The binder covers a surface of the tail terminator from Appavirus that runs from a helix near the start of the chain, across neighbouring loops and strands, to an exposed strand edge. The starting binder is a 94-residue minibinder. All structures here are computed, and every change in binding is a model's judgement of the interface rather than a measurement.

Target sequence: MTTWLRELRYAVADTTAAESAGLITWRRPDGPEPVYLPSEIGIHGVVMPESPDEAIALNLYPVQESPDTIVGAQFRMRAKTDSRLDLIEDALSNCWLDRWGGTLGGIRLVLATWASGASLGQDQNGRLERSANVYLRVERPLAHRTT

Starting binder sequence: MKKKLFVLELVTKDGKNYTVVVFQTEEKLEEFYENNAADLEDVEAEFLSAKESLEKLKKADVKKVFFQPNLEDGPAEWMPPEELEEKIEELENQ

Computed backbone of the complex, before any changes:
Amino acid sequence: MTTWLRELRYAVADTTAAESAGLITWRRPDGPEPVYLPSEIGIHGVVMPESPDEAIALNLYPVQESPDTIVGAQFRMRAKTDSRLDLIEDALSNCWLDRWGGTLGGIRLVLATWASGASLGQDQNGRLERSANVYLRVERPLAHRTT
Amino acid sequence: MKKKLFVLELVTKDGKNYTVVVFQTEEKLEEFYENNAADLEDVEAEFLSAKESLEKLKKADVKKVFFQPNLEDGPAEWMPPEELEEKIEELENQ
């Protein structure tokens, strides 16, 4: 499994969209980055897209390897108003705040916790951005580990 | 002595939105780049020193840049390049 963080990121995005009550959309990339309709709030990878105005960029980063594997998930969200960002943030917290158990793309989730949130100011087009960081305690599938 | 910082600069294809991601080691930058290579196909990505990044932003007359100082945790925000220079100096002095 050479890209387990990418598959974990895809599972995080899929779960987020599935549990957003239709507010958030995610399409698994198949070559080029997916294009989202102006009415959709899409989850993107590394970089916030030029359009549409409402979007989420999701990045994973290592936090801790041992004794438990903890992966940080940063959701960078953008919208034109604070009230729209509030809706997006509410959907994220409803999904990830104190979430325990289950699996993410075949990776066992022990616990997800809400680590931080912050205003990120405005982009060059005056759109507002926020971040939310979630720590995912997971069981990394390594060859030396027995399930 | 002050830390050397490693910068991954990302620019949207329309040339409008600049992101500066800052790493304390080249190894962390390379790990980030490899883990996200497929998603970077839609942007122009460049490995720069902090000085090169600030010079490029000035030459391109960039008004605001998205600054990500540490991908593990910490404040990230849109800022003018002159504020970015101040933040970089703070990080170099840690």

At the outset, the binder's first helix and the following loop lie against the target's Leu5, Arg9, Gly45 and Val46, while the binder's Trp78 pairs backbone to backbone with target Leu120. Each round mutates the working design, the best so far, and is compared with it.

Would a variant with glutamate 31 to lysine and lysine 63 to aspartate be preferred for engaging the target? Glu31, in the binder's first helix, grazes target Pro62, and Lys63, in a loop, grazes target Gln124. No, the working design is predicted to bind better. The variant has no reliable placement on the target. Both mutations reverse a charge, but such faint contacts do not explain the loss, and neither can be blamed alone.

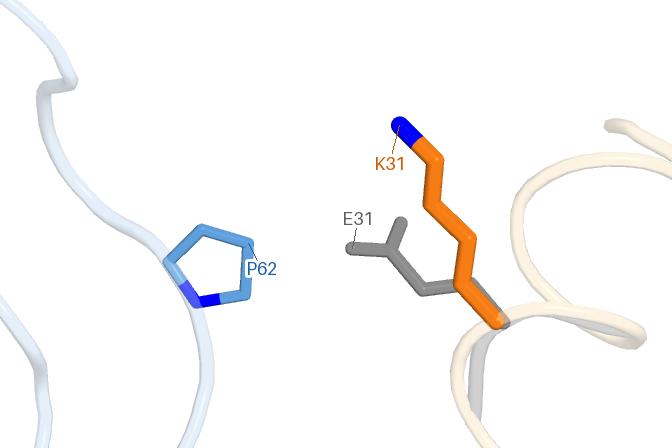
Glutamate 31 to lysine beside target Pro62, with the old side chain in gray, the new one in orange and target residues in blue. Each close-up shows one of several predicted models, with close polar atoms joined by dashes; the text counts only contacts that most of the models share.

Are aspartate 73 to glutamate and alanine 76 to isoleucine likely to strengthen binding? Both are binder loop residues, Asp73 brushing the target's Tyr61, Ser116 and Tyr135, and Ala76 its Ser119 and Leu120. No, they are predicted to weaken it. The model cannot settle on a complex. A branched isoleucine may suit this loop poorly, though the glutamate could also be responsible.

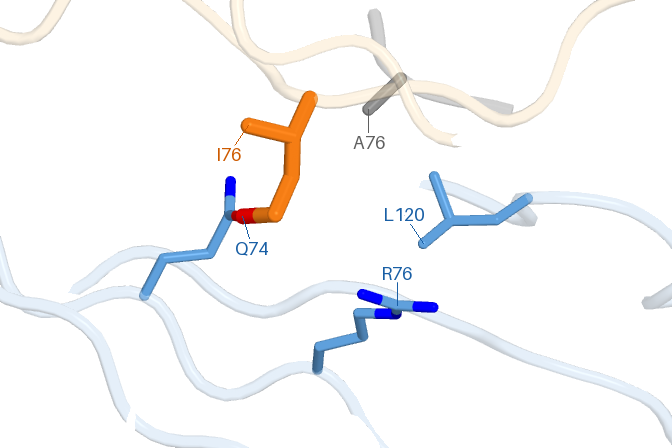
Alanine 76 to isoleucine, with target Gln74, Arg76 and Leu120.

True or false: with glutamate 41 to proline, the binder no longer binds as well? Glu41 sits in the loop after the first helix, with no lasting target contact. False; it is predicted to bind about as well, and the mutation is not kept. Pro41 rests against target Glu33, while binder Asn36 loses its packing on target Val46. Small gains and losses may cancel.

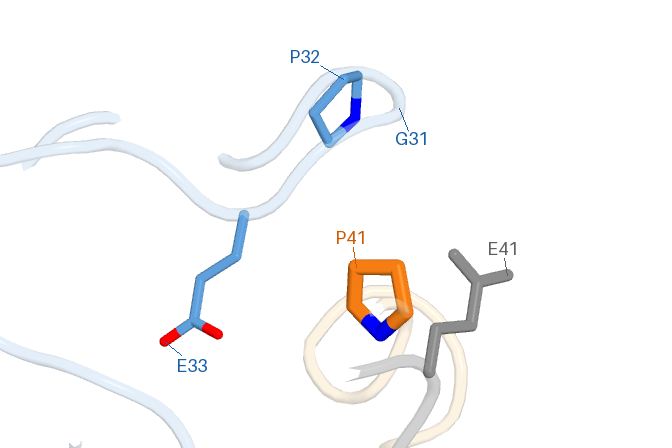
Glutamate 41 to proline, with target Gly31, Pro32 and Glu33.

How does glutamate 77 to glycine affect recognition of the target? Glu77, in the binder's fifth strand, packs against target Leu120. Predicted recognition improves, and Gly77 joins the working design. The glycine hardly reaches Leu120, and binder Leu40 loses its packing on target Val46, so the contacts do not explain the gain. Perhaps removing a charge beside a hydrophobic leucine helps, or the added flexibility lets the neighbouring strand pairing settle.

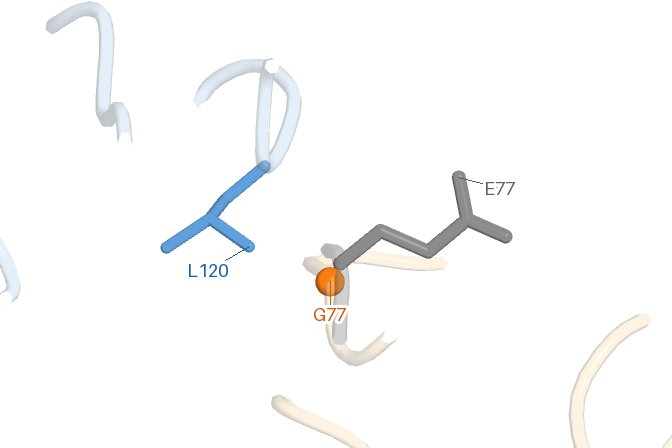
Glutamate 77 to glycine, with target Leu120.

Do glutamate 31 to isoleucine and phenylalanine 32 to methionine make the association less stable? In the first helix, Glu31 now has no steady partner and Phe32 only skims target Asn59. Yes, the predicted association becomes far less stable. No dependable binding arrangement emerges. The rigid phenyl ring may support the helix in a way flexible methionine cannot, or isoleucine may fit badly; the pair leaves this unresolved.

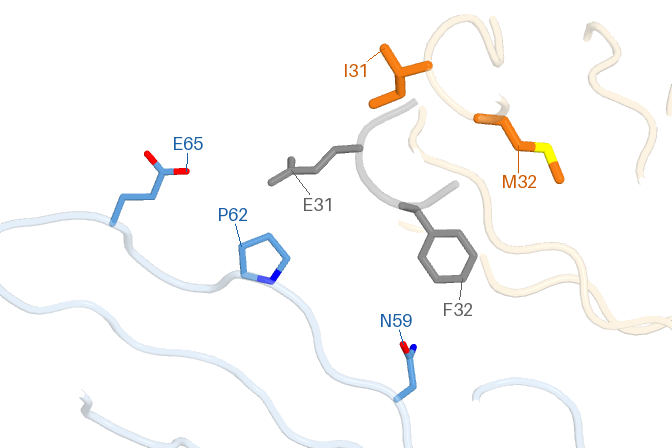
Phenylalanine 32 to methionine and glutamate 31 to isoleucine, laid onto the earlier design's pose, with target Asn59, Pro62 and Glu65.

Gain, loss or no change from phenylalanine 66 to glutamate and leucine 71 to glutamate? Phe66, in the binder's fourth strand, lies against target Arg76 and Leu120, and the loop residue Leu71 lightly touches target Tyr61. A large predicted loss. The variant cannot be placed with confidence. Two hydrophobic side chains have become charged, and burying charges is costly, which probably outweighs any attraction to Arg76.

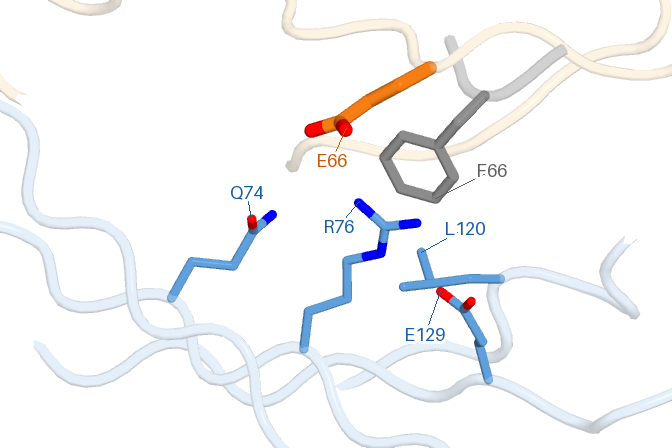
Phenylalanine 66 to glutamate, laid onto the earlier design's pose, with target Gln74, Arg76, Leu120 and Glu129.

Would an aspartate 39 to methionine variant be preferred over the working design? Asp39, in the loop after the first helix, forms a salt bridge with target Arg9 and packs against target Gly45. No, the working design is predicted to bind better. Met39 lies against the target's Glu33 and Gly45 but cannot pair with the arginine. The extra packing apparently fails to make up for the salt bridge.

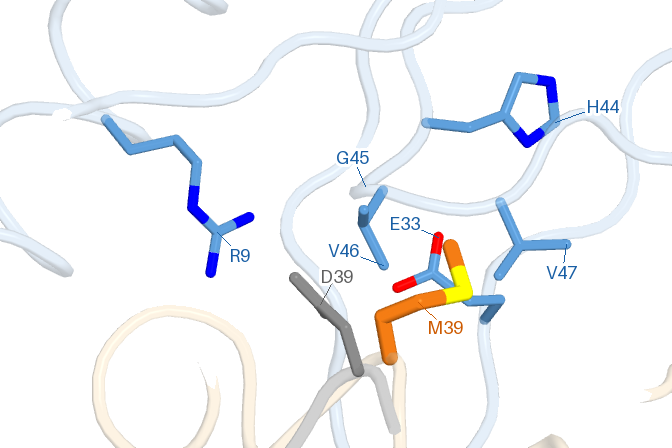
Aspartate 39 to methionine, with target Arg9, Glu33, His44, Gly45, Val46 and Val47.

Are threonine 12 to serine and lysine 64 to methionine likely to strengthen binding? Thr12, in the first strand, has no regular target contact, while the loop residue Lys64 hydrogen bonds to the backbone of target Gln122. No, they probably weaken it, according to the model. Ser12 stays out of contact, and Met64 packs on target Gln124 and bonds to it through its own backbone. Losing the lysine's hydrogen bond is a plausible cause, although serine may also support the strand less well.

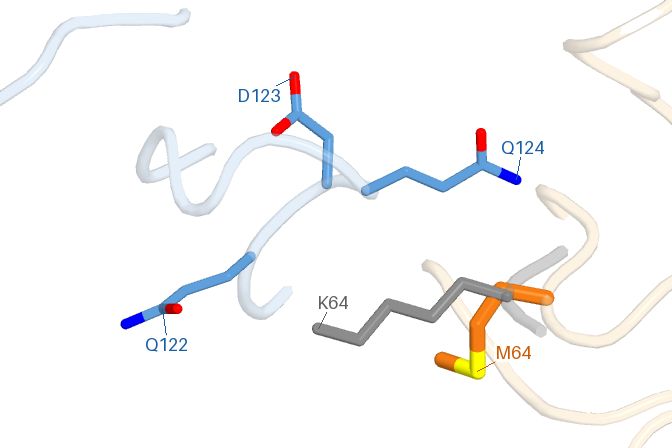
Lysine 64 to methionine, with target Gln122, Asp123 and Gln124.

True or false: with tryptophan 78 to asparagine, the binder no longer binds as well? Besides its fifth-strand pairing with target Leu120, Trp78 packs on the target's Gln122, Asp123 and Glu129 and hydrogen bonds to Glu129. False; predicted binding is about the same, and the working design retains tryptophan. Asn78 preserves the pairing, the bond to Glu129 and the packing on Gln122 and Asp123, and adds a bond to the Leu120 backbone. Hydrogen bonding seems to matter more here than ring size.

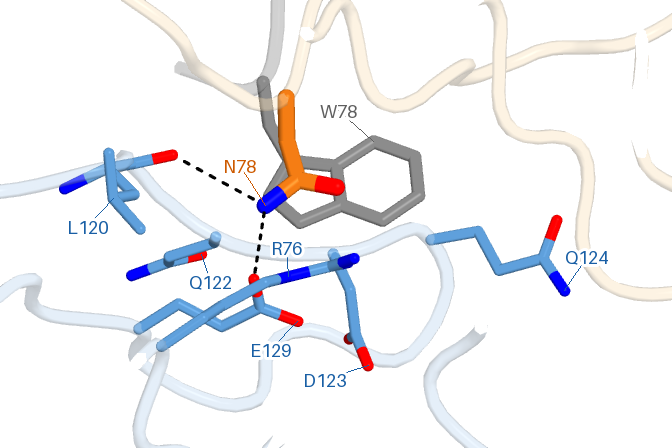
Tryptophan 78 to asparagine, with target Arg76, Leu120, Gln122, Asp123, Gln124 and Glu129.

What does glutamate 41 to proline do for recognition now that Gly77 is present? Glu41 still has no steady target contact. Predicted recognition improves, and Pro41 is carried forward. It packs on target Pro32 as well as Glu33, and binder Phe32 settles against target Asn59. Proline may stiffen the loop while removing a negative charge near Glu33. Since the same mutation was neutral before, its benefit appears to depend on the rest of the binder.

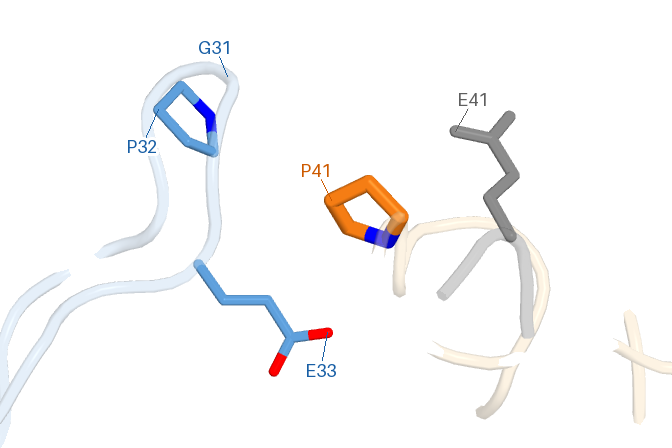
Glutamate 41 to proline, with target Gly31, Pro32 and Glu33.

Does alanine 76 to glutamine make the association less stable? Ala76 makes only glancing contact with target Ser119 and Leu120. Yes, it is computed to be less stable. Gln76 hydrogen bonds to target Gln74 and packs on Leu120, while binder Lys64 loses its packing on target Gln124. The longer side chain may nudge nearby segments out of position despite its new contacts.

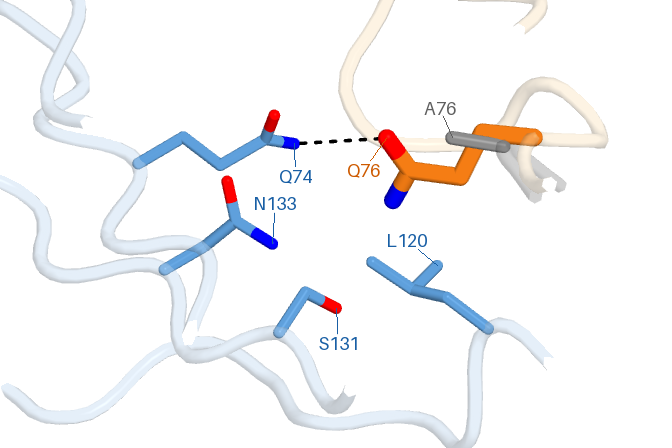
Alanine 76 to glutamine, with target Gln74, Leu120, Ser131 and Asn133.

Gain, loss or no change from lysine 64 to histidine and glutamine 68 to valine? Lys64 bonds to the backbone of target Gln122 and packs on Gln124, and Gln68, in the fourth strand, hydrogen bonds to target Gln74. A large loss is predicted. His64 just reaches target Gln124, and Val68 target Asn59. The binder shifts, its Asn35 leaving target Leu5 and its Asn36 leaving Asn59 and Leu60. The lost hydrogen bonds probably helped hold it in register, though their shares cannot be separated.

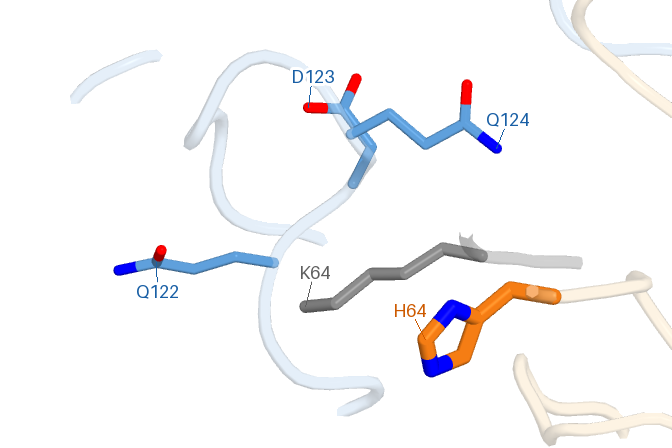
Lysine 64 to histidine, with target Gln122, Asp123 and Gln124.

Would an alanine 76 to glycine variant be preferred for engaging the target? Ala76 again sits at the fringe of target Ser119 and Leu120. No, the model favors the working design. Gly76 scarcely meets Leu120, and binder Asp42 loses a backbone hydrogen bond to target Glu33. Consecutive glycines at 76 and 77 may be too flexible. With the larger replacements also faring worse, alanine seems to balance small size with backbone restraint.

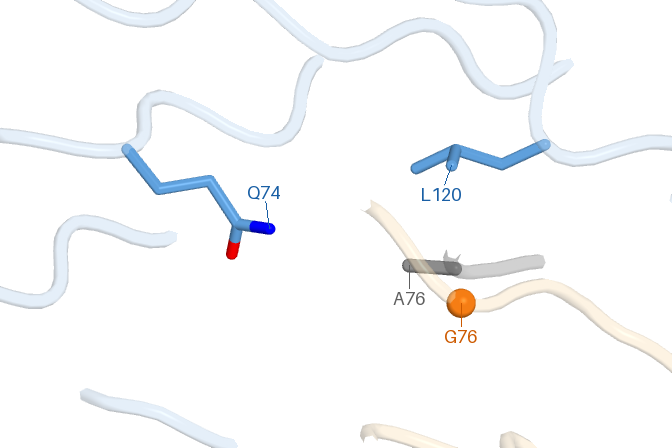
Alanine 76 to glycine, with target Gln74 and Leu120.

Are glutamine 68 to phenylalanine and proline 80 to glutamate likely to strengthen binding? Gln68 hydrogen bonds to target Gln74, and the loop residue Pro80 has no consistent target contact. No, they are expected to weaken it. Phe68 packs on the target's Asn59 and Gln74 without that bond, and Glu80 finds no partner. This polar spot may prefer an amide, consistent with the valine variant, but losing proline's rigidity could also contribute.

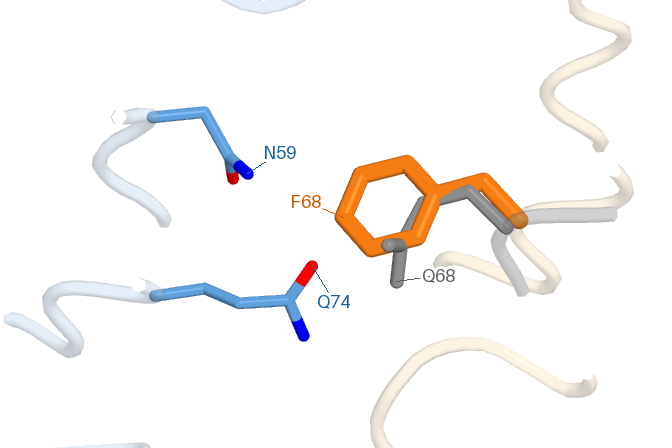
Glutamine 68 to phenylalanine, with target Asn59 and Gln74.

True or false: with asparagine 35 to threonine and leucine 40 to valine, the binder no longer binds as well? Asn35, in the first helix, hydrogen bonds to target Thr2, packs on Leu5 and bonds through its backbone to Arg9. Leu40, in the following loop, lies against target Glu33 and Gly45. False; it is predicted to bind better, and both mutations are kept. Thr35 gives up the Thr2 bond, retains the other contacts and adds packing on target Leu60, while Val40 rests on target Gly45 and Val46. Binder Glu34 gains a salt bridge with target Arg6, and binder Glu31 packs on target Pro62. These compact, branched side chains may seat the helix more closely, though neither earns the credit alone.

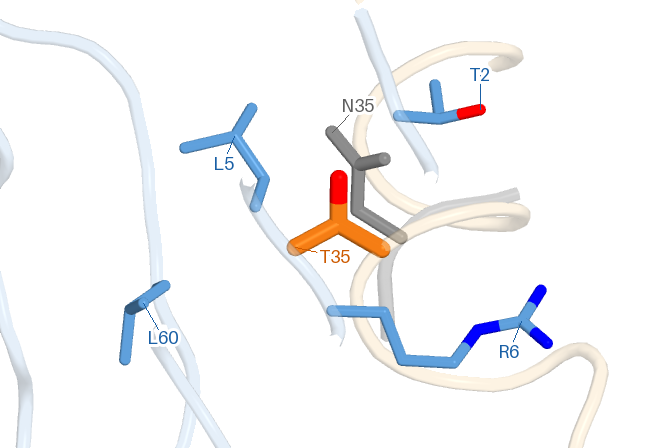
Asparagine 35 to threonine, with target Thr2, Leu5, Arg6 and Leu60.

The best design overall carries Thr35, Val40, Pro41 and Gly77. It is predicted to bind far better than the starting binder, with a confidently modelled interface.

Final binder sequence: MKKKLFVLELVTKDGKNYTVVVFQTEEKLEEFYETNAADVPDVEAEFLSAKESLEKLKKADVKKVFFQPNLEDGPAGWMPPEELEEKIEELENQ

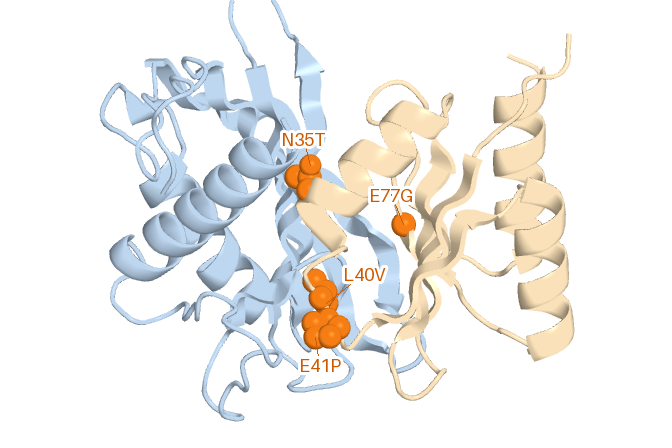
The whole final complex, with the target in pale blue, the binder in pale orange and side chains that differ from the start as orange spheres.

Near the target's helix, the predictions favor acidic binder residues facing its arginines, Asp39 for Arg9 and Glu34 for Arg6. They favor compact Thr35 and Val40, as a pair, against the target's Leu5, Leu60, Gly45 and Val46, and Pro41 beside target Glu33 once Gly77 is present. Across the strands, they favor retaining the binder's hydrophobic Phe32, Phe66 and Leu71 and its hydrogen-bonding Lys64 and Gln68, although each was changed only alongside another residue. Binder position 78 does equally well with tryptophan or asparagine, both pairing with target Leu120 and bonding to Glu129, and the positions before it do best with alanine at 76 and glycine at 77.

The predictions argue against placing charges on the hydrophobic contacts at 66 and 71, enlarging or removing the side chain at 76, and trading a salt bridge or anchoring hydrogen bond for packing alone.